# Side-chain swaps in a minibinder for a Secretion system C-terminal sorting domain-containing protein from Dyadobacter sp. 50-39

Target: MAVVGIEEQETAAPATDLFVSPNPNSGQFEVSFYLNKGEAAVLSVLDMRGNAHFRQTLSGEGIHRQKISLSNIPSGTYLVQIKRESGSTSTRTIILK

Starting design: MKITIDEMAELYLELLEEYRKEFGGGGSMEAAFKFVEKALKKRSPKLAEAFEEFKKTPLKAAE

Computed backbone of the complex, before any changes:
Amino acid sequence: MAVVGIEEQETAAPATDLFVSPNPNSGQFEVSFYLNKGEAAVLSVLDMRGNAHFRQTLSGEGIHRQKISLSNIPSGTYLVQIKRESGSTSTRTIILK
Amino acid sequence: MKITIDEMAELYLELLEEYRKEFGGGGSMEAAFKFVEKALKKRSPKLAEAFEEFKKTPLKAAE
Repeated sequence: MAVVGIEEQETAAPATDLFVSPNPNSGQFEVSFYLNKGEAAVLSVLDMRGNAHFRQTLSGEGIHRQKISLSNIPSGTYLVQIKRESGSTSTRTIILK
Repeated sequence: MKITIDEMAELYLELLEEYRKEFGGGGSMEAAFKFVEKALKKRSPKLAEAFEEFKKTPLKAAE
């Protein structure tokens, strides 16, 4: 992951609130995140045009491990977003090959 | 200025949402990129430069 003026991200997967594995992938991957007690969130996988190829509302305290399988989806860059009811958002860039 | 690829992606989605509100959701990706680039340049020329590299980083099915 390299962009001029953008520092390569050192991935400390256990230290982030959103993790995607494997990356790159072929449309089959797992998204891990934690939800607080009473918290709900919307998990989305978006293309660069902002179209959602996956969207699900999730709730329940604890670690969520969501297995996602996308089919008939062009290779390229996609964005995984967790939008929490609190208003906080986490975003990860993933590469589908 | 240093910004991670994931931080740029989050900012991109924020500005993309503004674009889609203003111009509908059906525009070309090139038009969306130009809108976002223009907005970033107003904030900082260095953000616009970082966005250019963000667009090159495997946003198209490179290899």

Every structure and binding outcome here comes from computation, not measurement.

## Helix 3 and the target's Met48

The starting design is the first template. P58V replaces a helix 3 proline whose backbone hydrogen-bonds to the target's Thr77. For predicted binding, the swap is highly beneficial, and this variant becomes the template. Val58 rests against the target's Met48 and Thr77, while the binder's Arg20 and Gly27 gain contacts along the target's Arg49–Asn51 loop. Valine probably offers a better nonpolar fit and removes proline's strain on the helix.

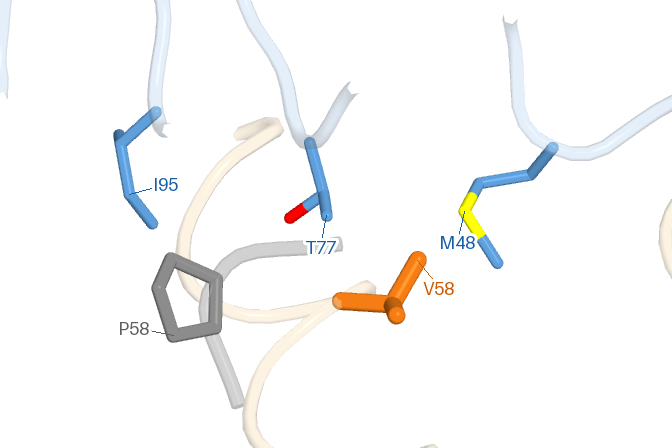
P58V near the target's Met48, Thr77 and Ile95, with the old side chain gray, the new one orange and target residues blue. The close-ups each come from a single predicted structure, whose polar contacts are dashed; the text counts only contacts that most of the models share.

F54V shrinks a helix 3 ring that lies against the target's Met48. This variant's predicted binding is weaker than the template's. Val54 makes no lasting target contact, probably because it is too short to reach the methionine.

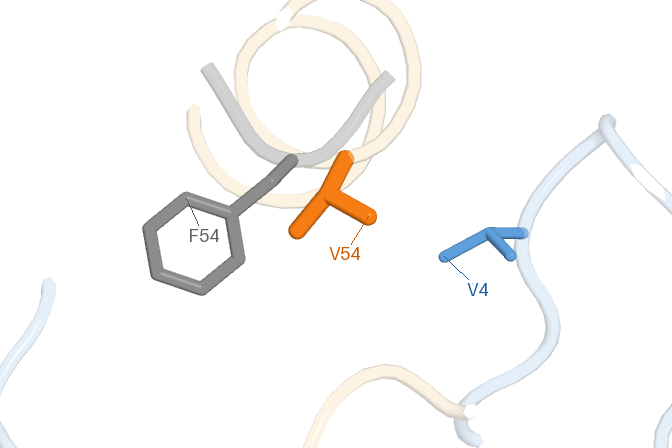
F54V with the target's Val4, the old binder overlaid on the new pose.

## Helix 1 and its neighbours

Y12R removes a helix 1 tyrosine that touches the target's Met48 and hydrogen-bonds to its backbone, while G25W enlarges a loop residue that grazes the target's Arg49. Against the template, this variant is predicted to bind far more weakly. It cannot be placed reliably on the target. A charge beside Met48 or a bulky ring in the loop could be responsible.

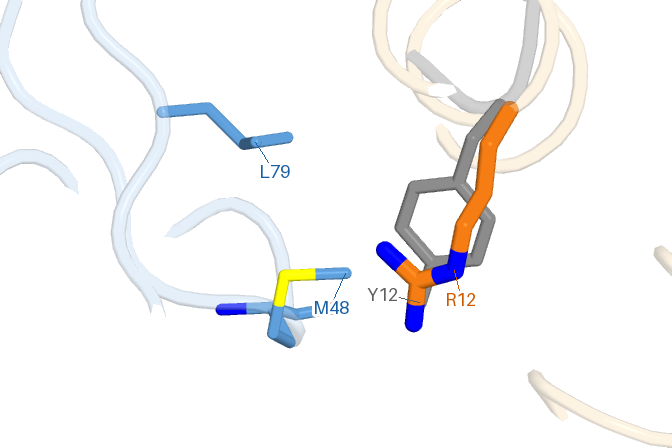
Y12R near the target's Met48 and Leu79, the variant overlaid on the earlier pose.

E10D shortens a helix 1 glutamate that hydrogen-bonds to the target's Thr89 and touches Thr91. F33Y alters a helix 2 ring at the fringe of the target's Met48. With both swaps, the binder is expected to hold more loosely. Asp10 hydrogen-bonds to both threonines and Tyr33 stays marginal. Elsewhere the target's Gly50 and Gly76 lose contacts, but the cause of the decline is unclear.

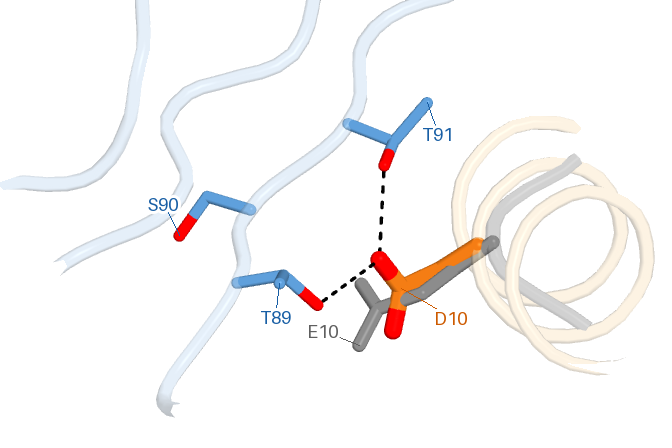
E10D beside the target's Thr89, Ser90 and Thr91.

The next variant combines D6M, E10M and V58T. In helix 1, Asp6 forms a salt bridge with the target's Arg92 and hydrogen-bonds to Thr93, while Glu10 bonds to the target's Thr89. Val58 meets the target's Met48 and Thr77. The combination is predicted to be highly detrimental. Thr58 keeps valine's partners, but the methionines merely touch the target's Arg92 and Thr89. The lost polar bonds are a likely cost, though no swap is isolated.

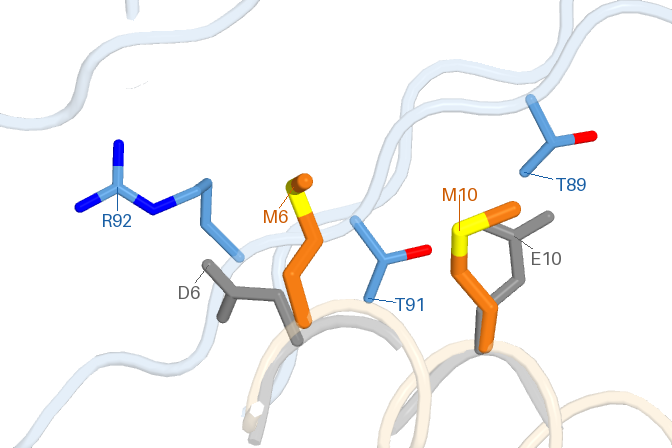
D6M and E10M near the target's Thr89, Thr91 and Arg92, the old binder overlaid on the new pose.

D6N neutralizes the same aspartate, and A9G trims a helix 1 alanine touching the target's Leu79. Modelled binding falls below the template's. Asn6 keeps the bond to the target's Thr93 backbone and reaches its Gln9, but loses the salt bridge and the bond to the Thr93 side chain. Gly9 only brushes the target. Lost charge pairing, poorer packing and a less stable helix may all contribute.

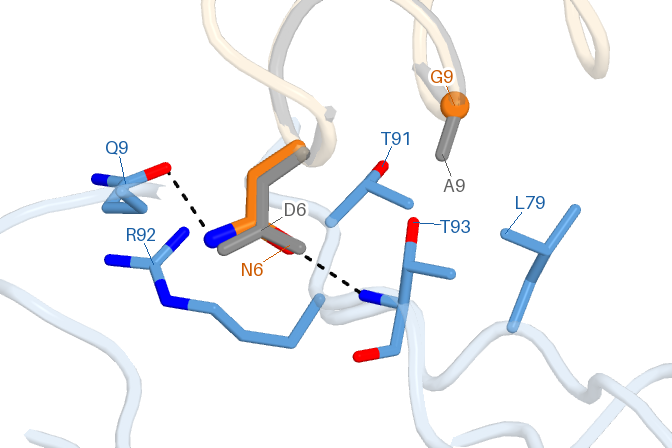
D6N and A9G near the target's Gln9, Leu79, Arg92 and Thr93, the old binder overlaid on the new pose.

## Around the target's Ser75–Thr77 strand and Arg49 loop

A61S and A62Y change two helix 3 alanines, the first touching the target's Gly76 and Ile95, the second skimming its Ser75 and Gly76. Compared with the template, the variant is predicted to bind more tightly, and it takes over. Ser61 keeps alanine's contacts and hydrogen-bonds to the backbone and side chain of the target's Thr77. Tyr62 lies over the target's Ser75 and Gly76, whose small size probably leaves room for a ring.

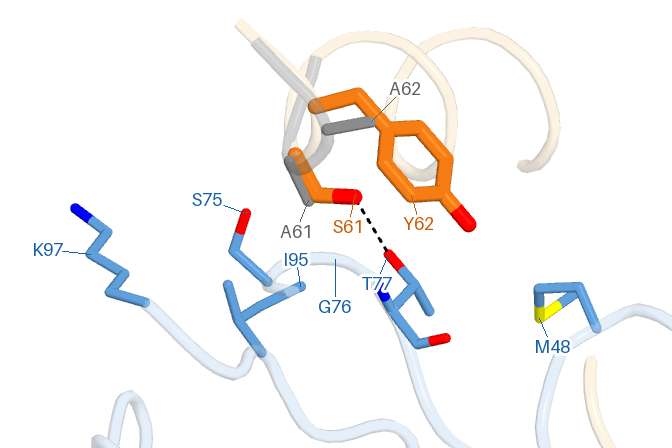
A61S and A62Y near the target's Ser75, Gly76, Thr77 and Ile95.

D6G, R20K and F54N alter the binder's links to the target's Arg92 and Thr93, its Arg49–Asn51 loop, and its Met48, respectively. With these swaps, predicted binding becomes far looser. No dependable bound arrangement emerges, plausibly because separate anchors are disturbed at once.

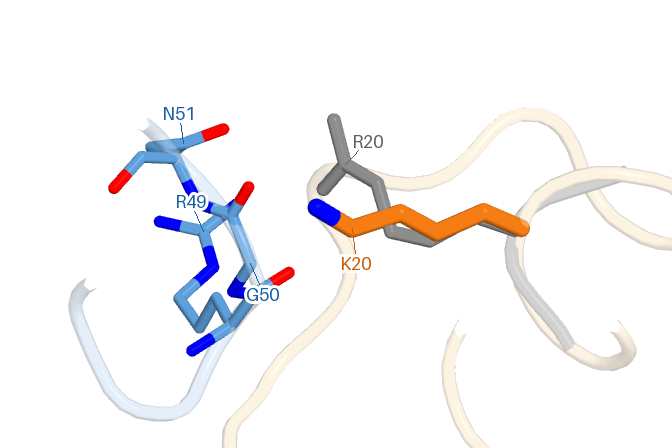
R20K near the target's Arg49, Gly50 and Asn51, the variant overlaid on the earlier pose.

S61V removes the hydroxyl that bonds to the target's Thr77. The swap is detrimental to predicted binding. Val61 touches only the target's Gly76, and the binder's Tyr62 loses the target's Ser75. This site seems to favor a small side chain that can hydrogen-bond.

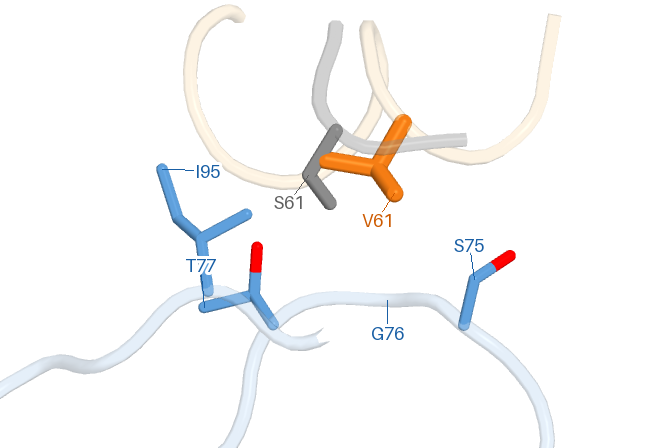
S61V near the target's Ser75, Gly76, Thr77 and Ile95.

I5L, E10D and R20Q all fall in helix 1. Ile5 grazes the target's Thr93, Glu10 engages its Thr89 and Thr91, and Arg20 hydrogen-bonds to its Asn51 and Arg49 backbone. Computed binding is weaker than the template's. Leu5 gains contacts with the target's Ile6, Glu7 and Thr93, and Asp10 bonds to both threonines. Gln20 makes only glancing contact, suggesting that arginine's reach and hydrogen-bond donors are missed.

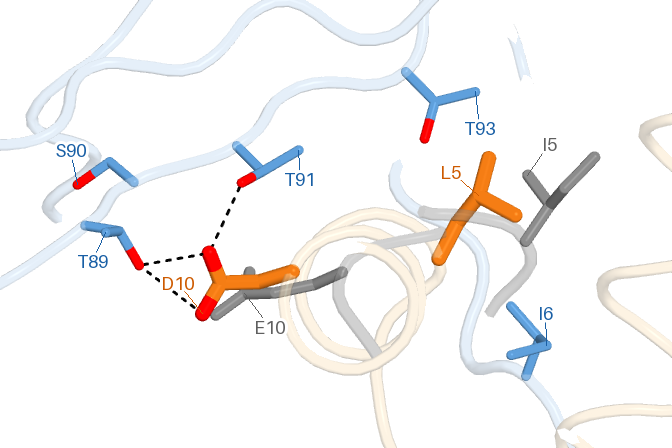
E10D and I5L near the target's Ile6, Thr89, Thr91 and Thr93.

Y12F removes the hydroxyl from the ring beside the target's Met48, and G27S changes a loop glycine whose backbone bonds to the target's Arg49. Of variant and template, the variant is predicted to bind more weakly. Phe12 touches the target's Met48 and Leu79, but the hydrogen bonds at both swapped positions disappear. The nonpolar contact apparently cannot replace them.

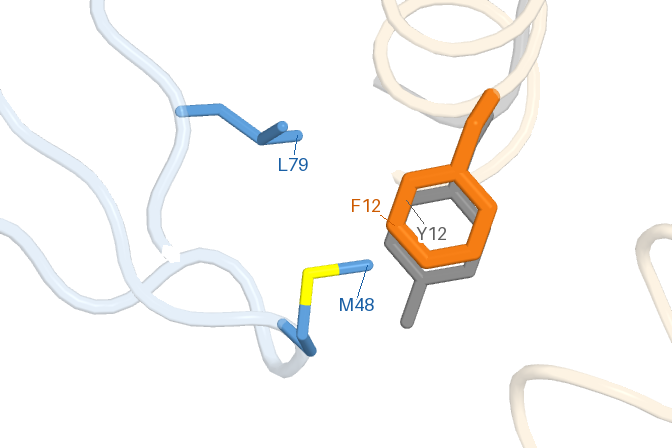
Y12F beside the target's Met48 and Leu79.

R20N shortens the arginine that engages the target's Arg49–Asn51 loop, and G25D changes a loop glycine with no lasting target contact. The resulting binder is expected to hold more loosely. Asp25 gains a backbone hydrogen bond with the target's Arg49, but Asn20 hardly reaches that residue, again suggesting that position 20 needs length.

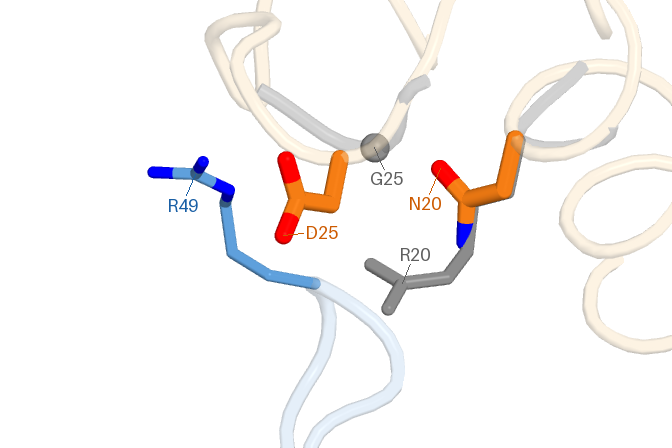
R20N and G25D near the target's Arg49, the old binder overlaid on the new pose.

## Helix 2 and the rim of the interface

E10Q neutralizes the glutamate at the target's Thr89 and Thr91, while G25K and E63Q change loop residues without persistent target contacts. Together they are beneficial to predicted binding, and all three enter the template. Gln10 keeps the bond to the target's Thr89, Lys25 grazes its Asn51, and Gln63 stays clear. These contacts do not explain the gain.

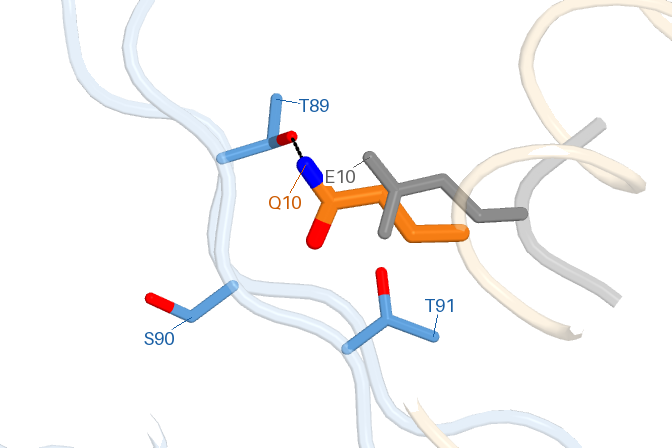
E10Q beside the target's Thr89, Ser90 and Thr91.

K41R exchanges a helix 2 lysine that makes no regular target contact. Predicted binding is on par with the template's, and the swap is not kept. Arg41 preserves the charge and also stays off the interface.

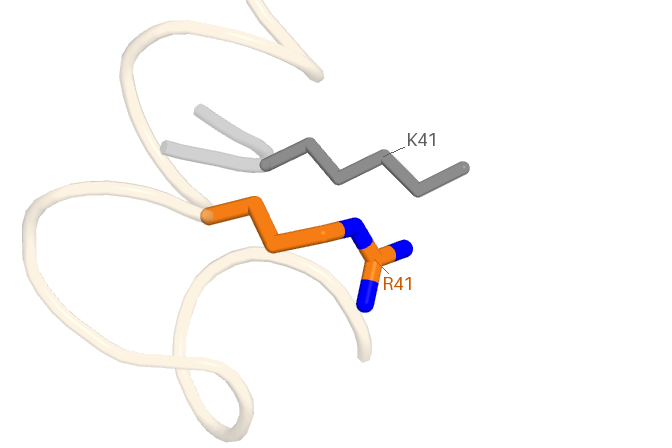
K41R, with no target residue close enough to be drawn.

M1S and A32I replace residues at the N-terminus and in helix 2, neither in sustained contact with the target. Relative to the template, the variant is predicted to bind more tightly, and it becomes the new template. Ser1 stays free, whereas Ile32 meets the target's Arg49, perhaps along its aliphatic stem. The pose shifts: the binder's Arg20 gains a bond to the target's Gly50 backbone, and the binder's Glu17 loses a salt bridge with the target's Lys83. Neither swap is tested alone.

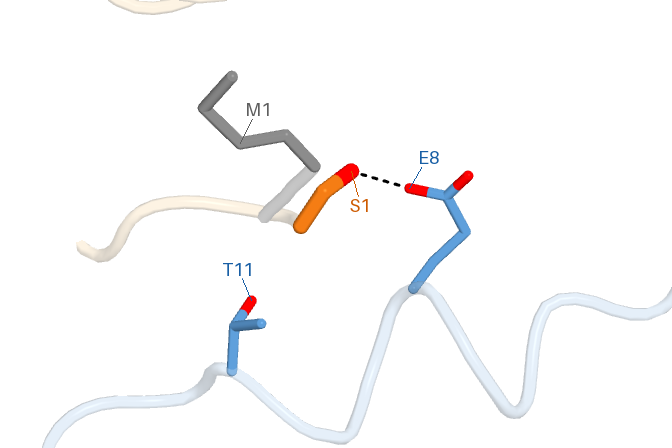
M1S near the target's Glu8 and Thr11, the old binder overlaid on the new pose.

Q10Y replaces the glutamine bonded to the target's Thr89, and I32L reshapes the side chain against its Arg49. With this pair, modelled binding loosens. Tyr10 touches the target's Ala12 and Thr89 without hydrogen-bonding, Leu32 loses the target's Arg49, and the binder's Arg20 gives up its Gly50 bond. Either the lost hydrogen bonds or leucine's different branching could matter.

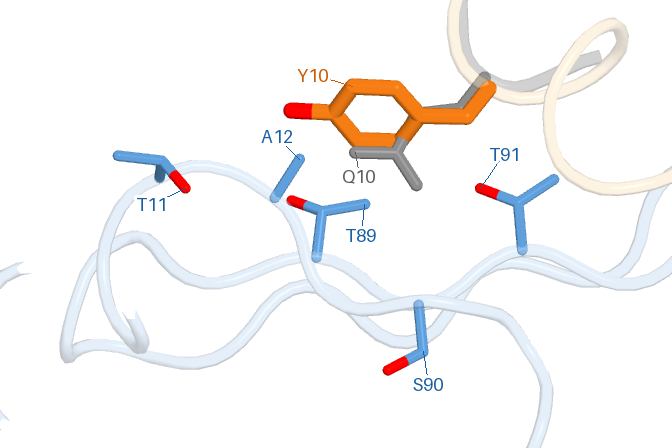
Q10Y near the target's Ala12, Thr89 and Thr91.

T4G and K25G strip the side chains from two loop residues, Thr4 without lasting target contact and Lys25 skimming the target's Arg49. The predicted effect is about neutral, and the template stands. Neither glycine engages the target. The binder's Gly26 gains a backbone bond with the target's Arg49 while Arg20 loses its Gly50 bond, changes that may offset each other.

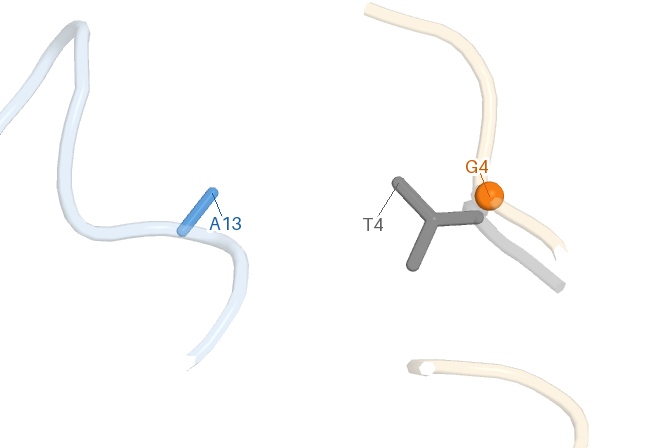
T4G near the target's Ala13.

Q10E restores the charge on the side chain bonded to the target's Thr89. Predicted binding roughly matches the template's, so Gln10 stays. Glu10 keeps the bond and also touches the target's Thr91, suggesting that charge matters little here.

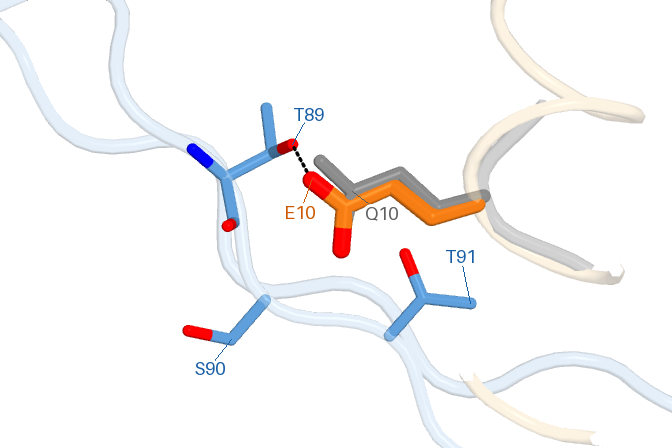
Q10E beside the target's Thr89, Ser90 and Thr91.

## What the target wants from a binder

The best design carries M1S, E10Q, G25K, A32I, P58V, A61S, A62Y and E63Q. It has a confidently modelled interface and is predicted to bind far better than the starting design.

Final design: SKITIDEMAQLYLELLEEYRKEFGKGGSMEAIFKFVEKALKKRSPKLAEAFEEFKKTVLKSYQ

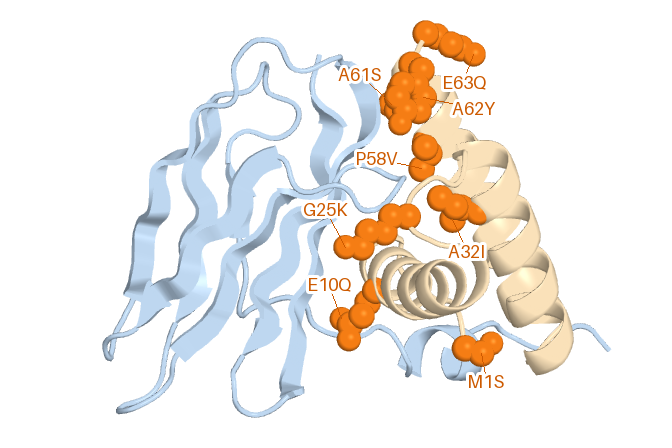
The whole final complex, with the target pale blue, the binder pale orange and side chains that differ from the start as orange spheres.

The predictions favor a nonpolar cluster around the target's Met48, supplied by the binder's Tyr12, Met29, Phe54 and Val58. Beside it, the binder's Ala9 and Leu13 cover the target's Leu79. Single swaps support a large ring at position 54, valine over proline at 58, and serine over valine at 61, where a hydroxyl bonds to the target's Thr77.

Swaps made in combination suggest the remaining preferences: aspartate at 6 for the target's Arg92 and Thr93, tyrosine at 12 for its Met48 backbone, and a ring at 62 over its Ser75 and Gly76. The target's Arg49–Asn51 loop appears to suit arginine at 20, glycine at 27 and isoleucine at 32. Position 10 accepts glutamine or glutamate about equally for the bond to the target's Thr89.

The predictions argue against shortening the side chains at 20 and 54, neutralizing Asp6, or trading the hydrogen bonds at 10, 12 and 61 for nonpolar contact alone.